The target was an endonuclease domain-containing protein from Alphaproteobacteria.

Target sequence: MSRISPITRSRARELRAEMTPQERQVWAGLRDMNRAMGTHFRRQAPIGPFIADFVDYGRRLVVEIDGGQHGGSDDAARDRFLRAQGFRVLRFWNSDVTGNLDGVLQVVLEAVEAR

Starting nanobody, numbered sequentially along the chain: EVQLLESGGGLVQAGDSLRLSCAASGRTSSAKAMGWFRQAPGKEREFVAAIYLRGGITYYADSVKGRFTISRDNAKNTVYLQMNSLKPEDTAIYYCAAAVDIIETSDDWGEYFDYWGQGTQVTVSS

This is the structural model for those sequences.
């Protein structure tokens, strides 16, 4: 029995194909972290009815890159849902990624190590 | 014992600049993030700015974005708030705060901060 609807899985595959440049930069760093640290980040991954930019399900850690895709009330409901499921949510602006990718990845690393 | 020590507050004119400092010691010297909050008379405390001490990622309240800059000097265990183009509405007690764990972007930033300073008064006259 699937925990994720077929529509949500299909949308996740579509979004993975259409990552923004900033999301690609972060993904490259998270993929390196998976190899070096044993994390299991996935990109554009479903959590309930929502699609997260990046998630490590085992650590319950979500990384979100804000590219202007979010609505106000939808963001609040989304964040409440994610936190109710025990996820920690780290959010960064596209300008953080463009101007300080190393800093973004350092914050993620500290969250991975804090557990 | 004192864990966070703010300094640099004072009385200034609208349009002036001030720089606040917050020195961390003891347990707070191992914080992952530090920030500034403020409380005006008769109002609730509000978030102003935060910085991750490693990595240097910063966050600002909309009301201060573009005018205030948070920065750190890790060798001194100190963060700064550079406040430019001050307005009477910036008048408040400014509190330094430190988080020993990851802070999450939220509507209630204060819930992530574990240690708080005593505050320093900033008064901006018109």
């Amino acid at each position: 029995m699937s925990r994720i609807s077929p529509i949500t899985r299909s949308r996740a595959r579509e979004l993975r194909a259409e990552m923004t440049p900033q999301e690609r930069q972060v993904w490259a760093g998270l993929r390196d972290m998976n190899r070096a640290m044993g994390t299991h980040f996935r990109r554009q991954a479903p959590i309930g009815p929502f699609i997260a930019d990046f998630v490590d399900y085992g650590r319950r850690l979500v990384v979100e890159i804000d590219g202007g895709q979010h609505g106000g009330s939808d963001d609040a409901a989304r964040d409440r849902f994610l936190r109710a499921q025990g996820f920690r949510v780290l959010r960064f602006w596209n300008s953080d990624v463009t101007g300080n990718l190393d800093g973004v990845l350092q914050v993620v690393l500290e969250a991975v190590e804090a557990r | 014992e004192v864990q966070l020590l703010e300094s640099g507050g004072g009385l200034v004119q609208a349009g002036d600049s001030l720089r606040l400092s917050c020195a961390a010691s003891g347990r707070t010297s191992s914080a992952k993030a530090m920030g500034w909050f403020r409380q005006a008379p008769g109002k609730e405390r509000e978030f102003v700015a935060a910085i991750y001490l490693r990595g240097g990622i910063t966050y600002y309240a909309d009301s201060v974005k573009g005018r205030f800059t948070i920065s750190r000097d890790n060798a001194k265990n100190t963060v700064y708030l550079q406040m430019n183009s001050l307005k009477p509405e910036d008048t408040a007690i400014y509190y330094c705060a430190a988080a020993v764990d990851i802070i999450e972007t939220s509507d209630d930033w204060g819930e992530y901060f574990d240690y708080w300073g005593q505050g320093t008064q900033v008064t901006v006259s018109s």

Every structure and binding outcome here was predicted by computation, and none was measured.

Variant G55M+I57V+Y59F+T105I behaved in prediction as a severely compromised binder. It could not be placed reliably on the target. In the starting CDR2, G55 had made a backbone hydrogen bond to target N100, I57 had nestled against target F92, D96, G103, V104 and V107, and Y59 had hydrogen-bonded to the target R91 backbone. In CDR3, T105 had contacted target R83 and R91. Phenylalanine lacks tyrosine's hydroxyl and valine is shorter than isoleucine, so even these conservative swaps may have cost contacts.

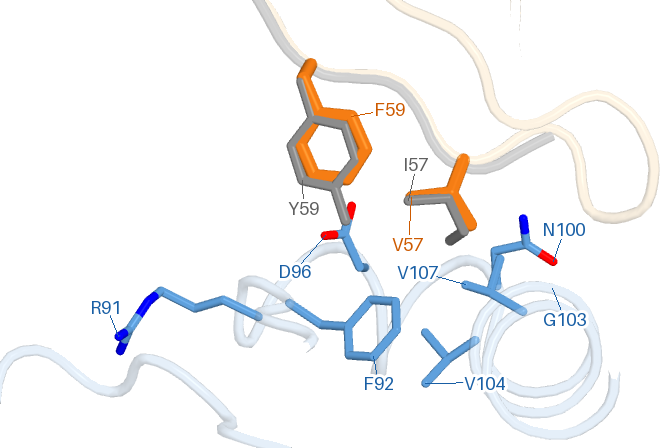
I57V and Y59F overlaid on the starting pose near target R91, F92 and V107, with old side chains gray, new ones orange and target residues blue. Here and below, any dashes link polar atoms that lie close in one sampled model; the text follows the consensus of the predictions, so the two can differ.

For R54Q+G55K+I102R+Y112R, the computed call was much worse, with no dependable pose. R54 had formed a salt bridge with target E110, which neutral glutamine cannot reproduce. I102 had rested on target L90 and A111, a nonpolar surface probably ill suited to arginine.

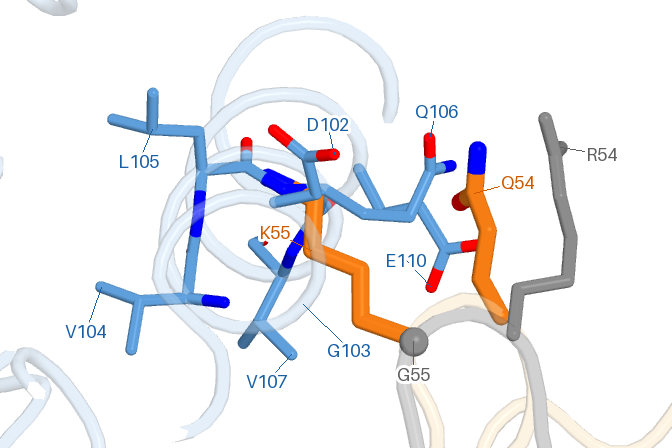
G55K and R54Q overlaid on the starting pose near target Q106, V107 and E110.

The next mutations, Y52F+T105E+S106G, drew a predicted verdict of strongly destabilizing for binding. Y52 had leaned on target V107, T105 had made a backbone hydrogen bond to target R83, and S106 had only grazed that arginine. The variant's placement was uncertain, and the old contacts did not explain the loss.

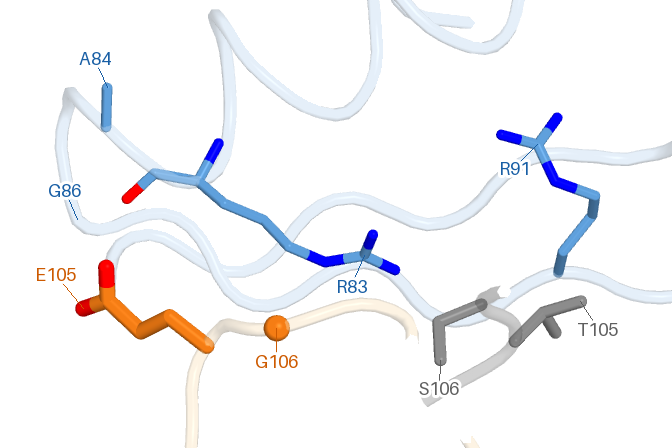
T105E and S106G overlaid on the starting pose near target R83 and R91.

The modelled outcome of I57H+E104V+Y112D for engagement of the target was a large loss. No trustworthy pose emerged. Polar histidine may have fitted poorly into the largely hydrophobic site of I57, while valine removed the charge behind the salt bridge from E104 to target R83.

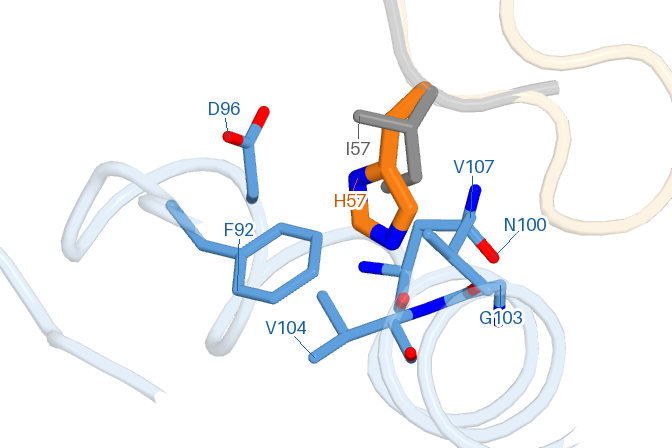
I57H overlaid on the starting pose near target F92, V104 and V107.

Predicted affinity following K32R+T105V+Y112N increased over the starting design. In CDR1, K32 had only brushed target E110, whereas R32 hydrogen-bonded to its backbone. V105 stayed against target R91 but lost the hydrogen bond to target R83, and N112 gave up tyrosine's faint touch on R83. Elsewhere, binder D101 gained a salt bridge with target R88, and R54 left target Q106. The new polar contacts may have helped, though no mutation was tested alone. This variant became the current lead.

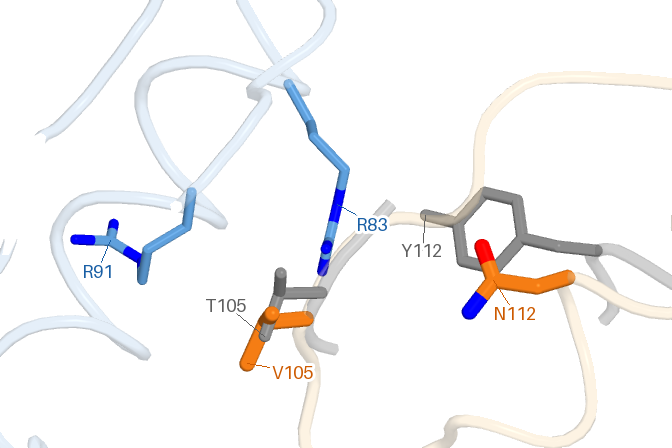
T105V and Y112N beside target R83 and R91.

The R54S+G56D+I102L+E104I variant, built from the current lead, was predicted to be much the weaker binder. S54 reduced the salt bridge with target E110 to a hydrogen bond. I104 touched target R83 and V89 but lost glutamate's contact with target R88 and its hydrogen bond to the V89 backbone. L102 kept isoleucine's neighbors, and position 56 remained marginal. The new bonds from R32 and D101 also vanished, suggesting that lost polar pairing drove the decline.

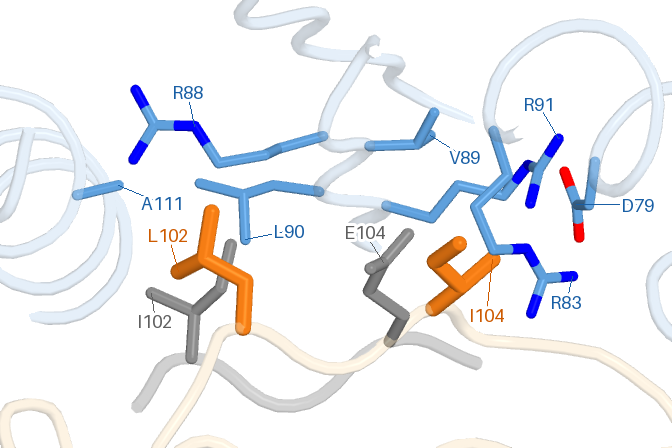
I102L and E104I among target R83, R88, V89, L90 and A111.

Variant R54K+G55S+Y59G behaved as a badly compromised binder in the model, without a credible pose. Lysine preserved the charge facing target E110, but glycine removed the side chain that had reached the target R91 backbone. Serine also restricted the backbone at position 55, where glycine's flexibility may have enabled the bond to target N100.

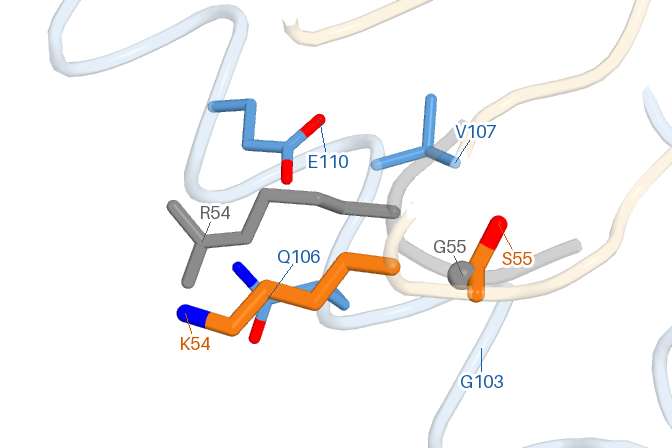
G55S and R54K near target G103, Q106, V107 and E110.

For R32Y+Y52F+G55T+E104K, the predicted call was far worse, and the binding geometry was unresolved. The mutations altered residues that had contacted target E110, V107, N100 and R88, respectively. Lysine at 104 put a positive charge near target R83 and R88, a plausible source of repulsion.

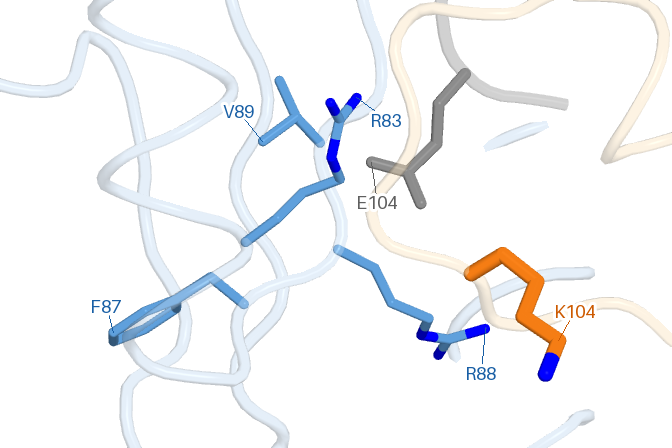
E104K overlaid on the current lead's pose near target R83 and R88.

With I57K+I102Y+D107Y, the computed verdict was heavily destabilizing for binding. D107 had scarcely reached target A76, but I57 and I102 had both covered hydrophobic patches. A charge at 57 or a bulky ring at 102 could have disrupted them, although the model gave no reliable pose to check.

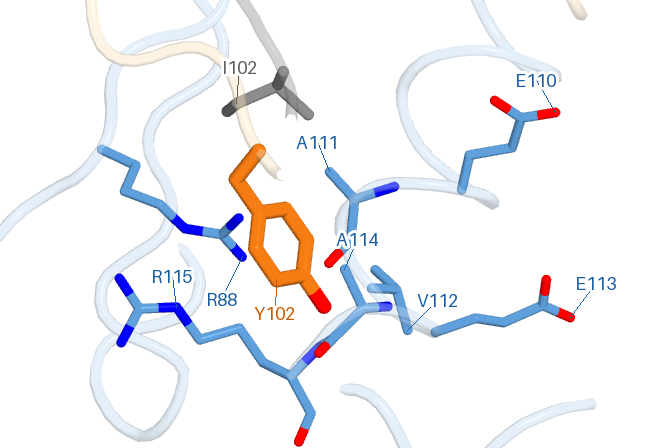
I102Y overlaid on the current lead's pose near target R88, E110 and A111.

The predicted outcome of Y52H+I102P+I103L+S106V for target engagement was an improvement. H52 kept the contact with target V107, and L103 stayed peripheral. P102 left target R88 and L90 to sit against target E110 and A111, while V106 turned serine's glancing touch on target R83 into a firm contact. Binder V105 gained contacts with target D79 and V89, including a backbone-to-backbone hydrogen bond to V89.

The hydrogen bonds from R32 and E104 and the D101 salt bridge were lost, so those were evidently dispensable here. Proline may have helped shape CDR3 against the target strand, but its effect was not isolated. All four mutations were carried forward in the current lead.

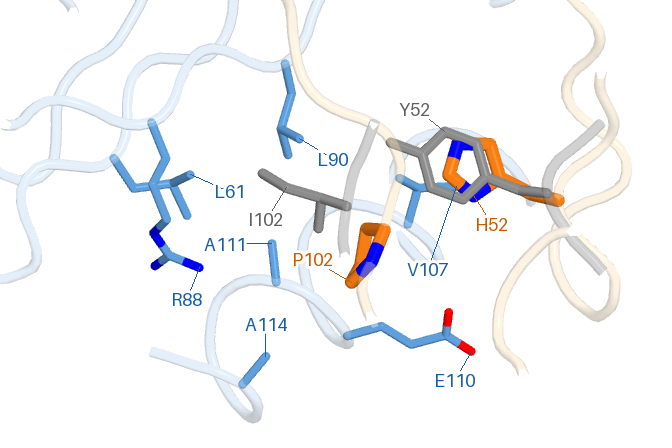
I102P and Y52H near target L90, V107, E110 and A111.

Computed affinity following R32L+H52L+R54K+D101S decreased sharply from the current lead, and no convincing pose remained. R32 and R54 had both engaged target E110, H52 had met target V107, and D101 had skimmed target A114. Removing both arginines may have weakened the hold on E110, even with lysine retaining one charge.

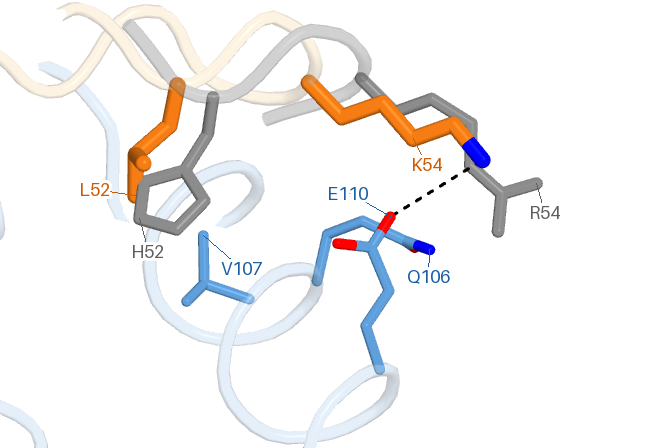
R54K and H52L near target Q106, V107 and E110.

The P102V+V105T+V106A+G110A variant was modelled as neither stronger nor weaker than the current lead. V102 added a contact with target V107. T105 kept valine's contacts and added hydrogen bonds to target R83, while A106 largely withdrew from that arginine and A110 made no lasting contact. Binder D101 and E104 gained salt bridges with target R88. The extra contacts brought no net benefit, and the current lead was kept.

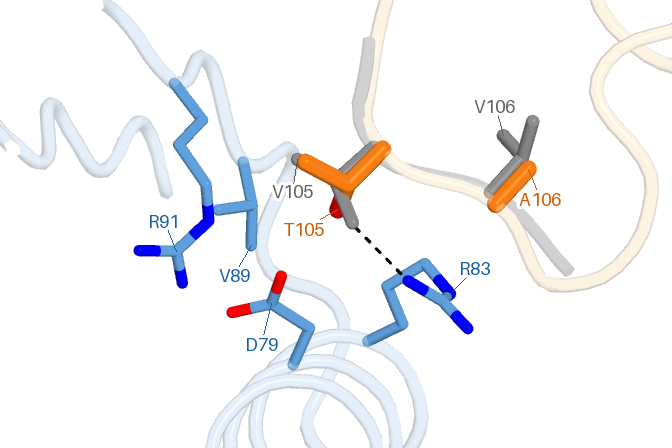
V105T and V106A beside target D79, R83, V89 and R91.

Variant G55L+I57L+Y59S behaved as a greatly compromised binder in prediction, with no well-defined placement. Leucine kept position 57 hydrophobic but changed its branching against target F92, V104 and V107. Serine was probably too short to reach the target R91 backbone, and the glycine bonded to target N100 was also gone.

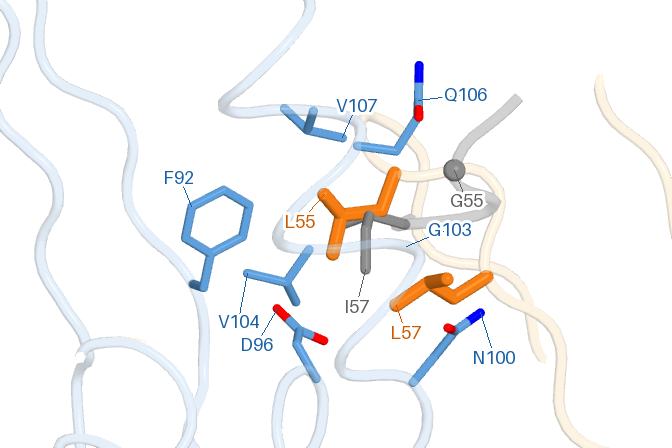
I57L and G55L near target F92, N100, V104 and V107.

For G55Y+D101M+V105M+V106Q, the modelled call was much worse, and the pose could not be trusted. Tyrosine may have crowded the target helix beside position 55. Longer side chains also replaced the compact valines that had fitted against target D79, R83, V89 and R91.

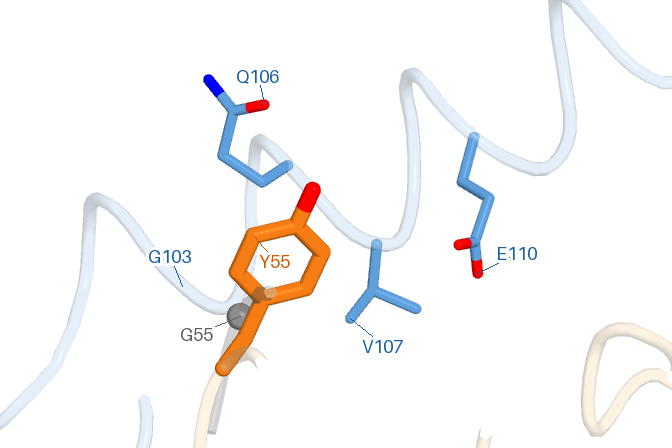
G55Y near target G103, Q106, V107 and E110.

The mutations R32Y+G55N+D107E drew a computed verdict of strongly destabilizing for binding, leaving the pose in doubt. In the current lead, D107 formed salt bridges with target R80 and R83, and glutamate kept that charge with a longer reach. R32 had lain against target E110. Asparagine can often adopt glycine-like backbone angles, but it was not enough to preserve predicted binding in this combination.

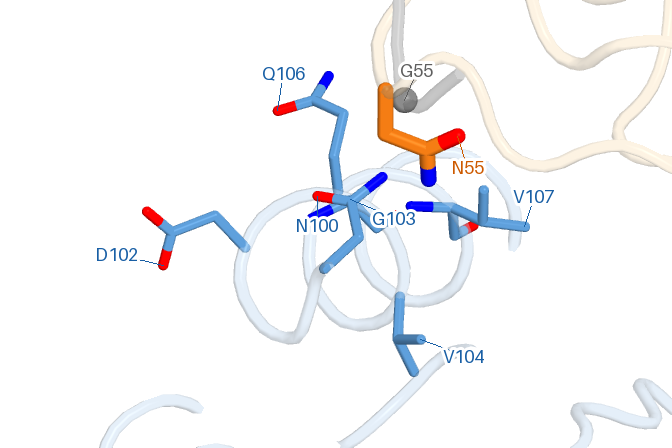
G55N overlaid on the current lead's pose near target N100, G103 and V107.

The predicted outcome of R32K+I57R+L103K+D107S for engaging the target was a steep loss, without a reliable pose. K32 kept the charge near target E110, and L103 had hardly met target L90. Likelier causes were arginine in the hydrophobic site of I57 and serine's inability to form salt bridges with target R80 and R83.

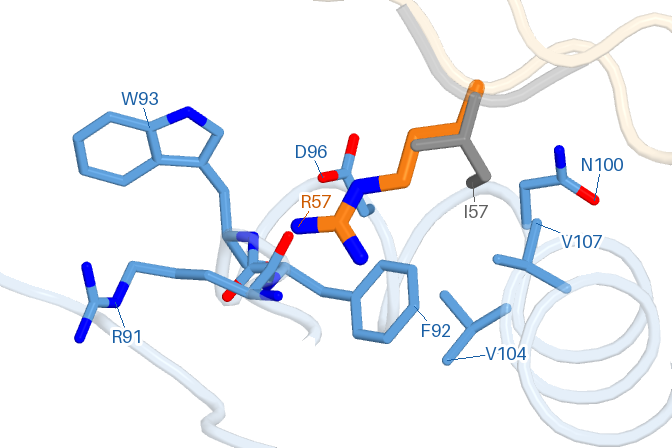
I57R overlaid on the current lead's pose near target F92, D96, V104 and V107.

The best design combined K32R+T105V+Y112N with Y52H+I102P+I103L+S106V. It was predicted to bind far better than the start, with a confidently modelled interface.

Final sequence: EVQLLESGGGLVQAGDSLRLSCAASGRTSSARAMGWFRQAPGKEREFVAAIHLRGGITYYADSVKGRFTISRDNAKNTVYLQMNSLKPEDTAIYYCAAAVDPLEVVDDWGENFDYWGQGTQVTVSS

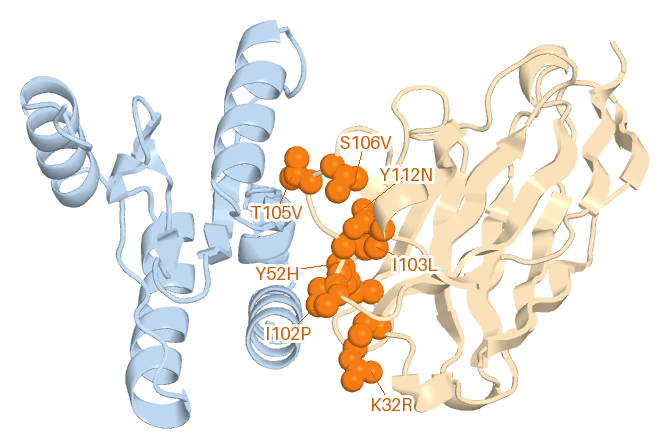
The final complex, with the target pale blue, the binder pale orange and side chains that differ from the start as orange spheres.

For this target, the predictions favored keeping the CDR2 core: R54 paired with target E110, G55 bonded to target N100, I57 against target F92, V104 and V107, and Y59 reaching the target R91 backbone. Every variant that altered one of these fared far worse, though always with other mutations present. Histidine at 52 suited target V107, and arginine at 32 lay against target E110.

In CDR3, the predictions favored compact side chains: proline or valine at 102 against target A111, valine or threonine at 105 along target V89 and R91, and valine or alanine at 106 beside target R83. Acidic residues suited the target's arginines, with E104 against R88, D107 pairing with R80 and R83, and E111 pairing with R83. The modelled results argued against any side chain at 55, charged or bulky residues at 57 and 102, and removing the negative charge at 104 or 107.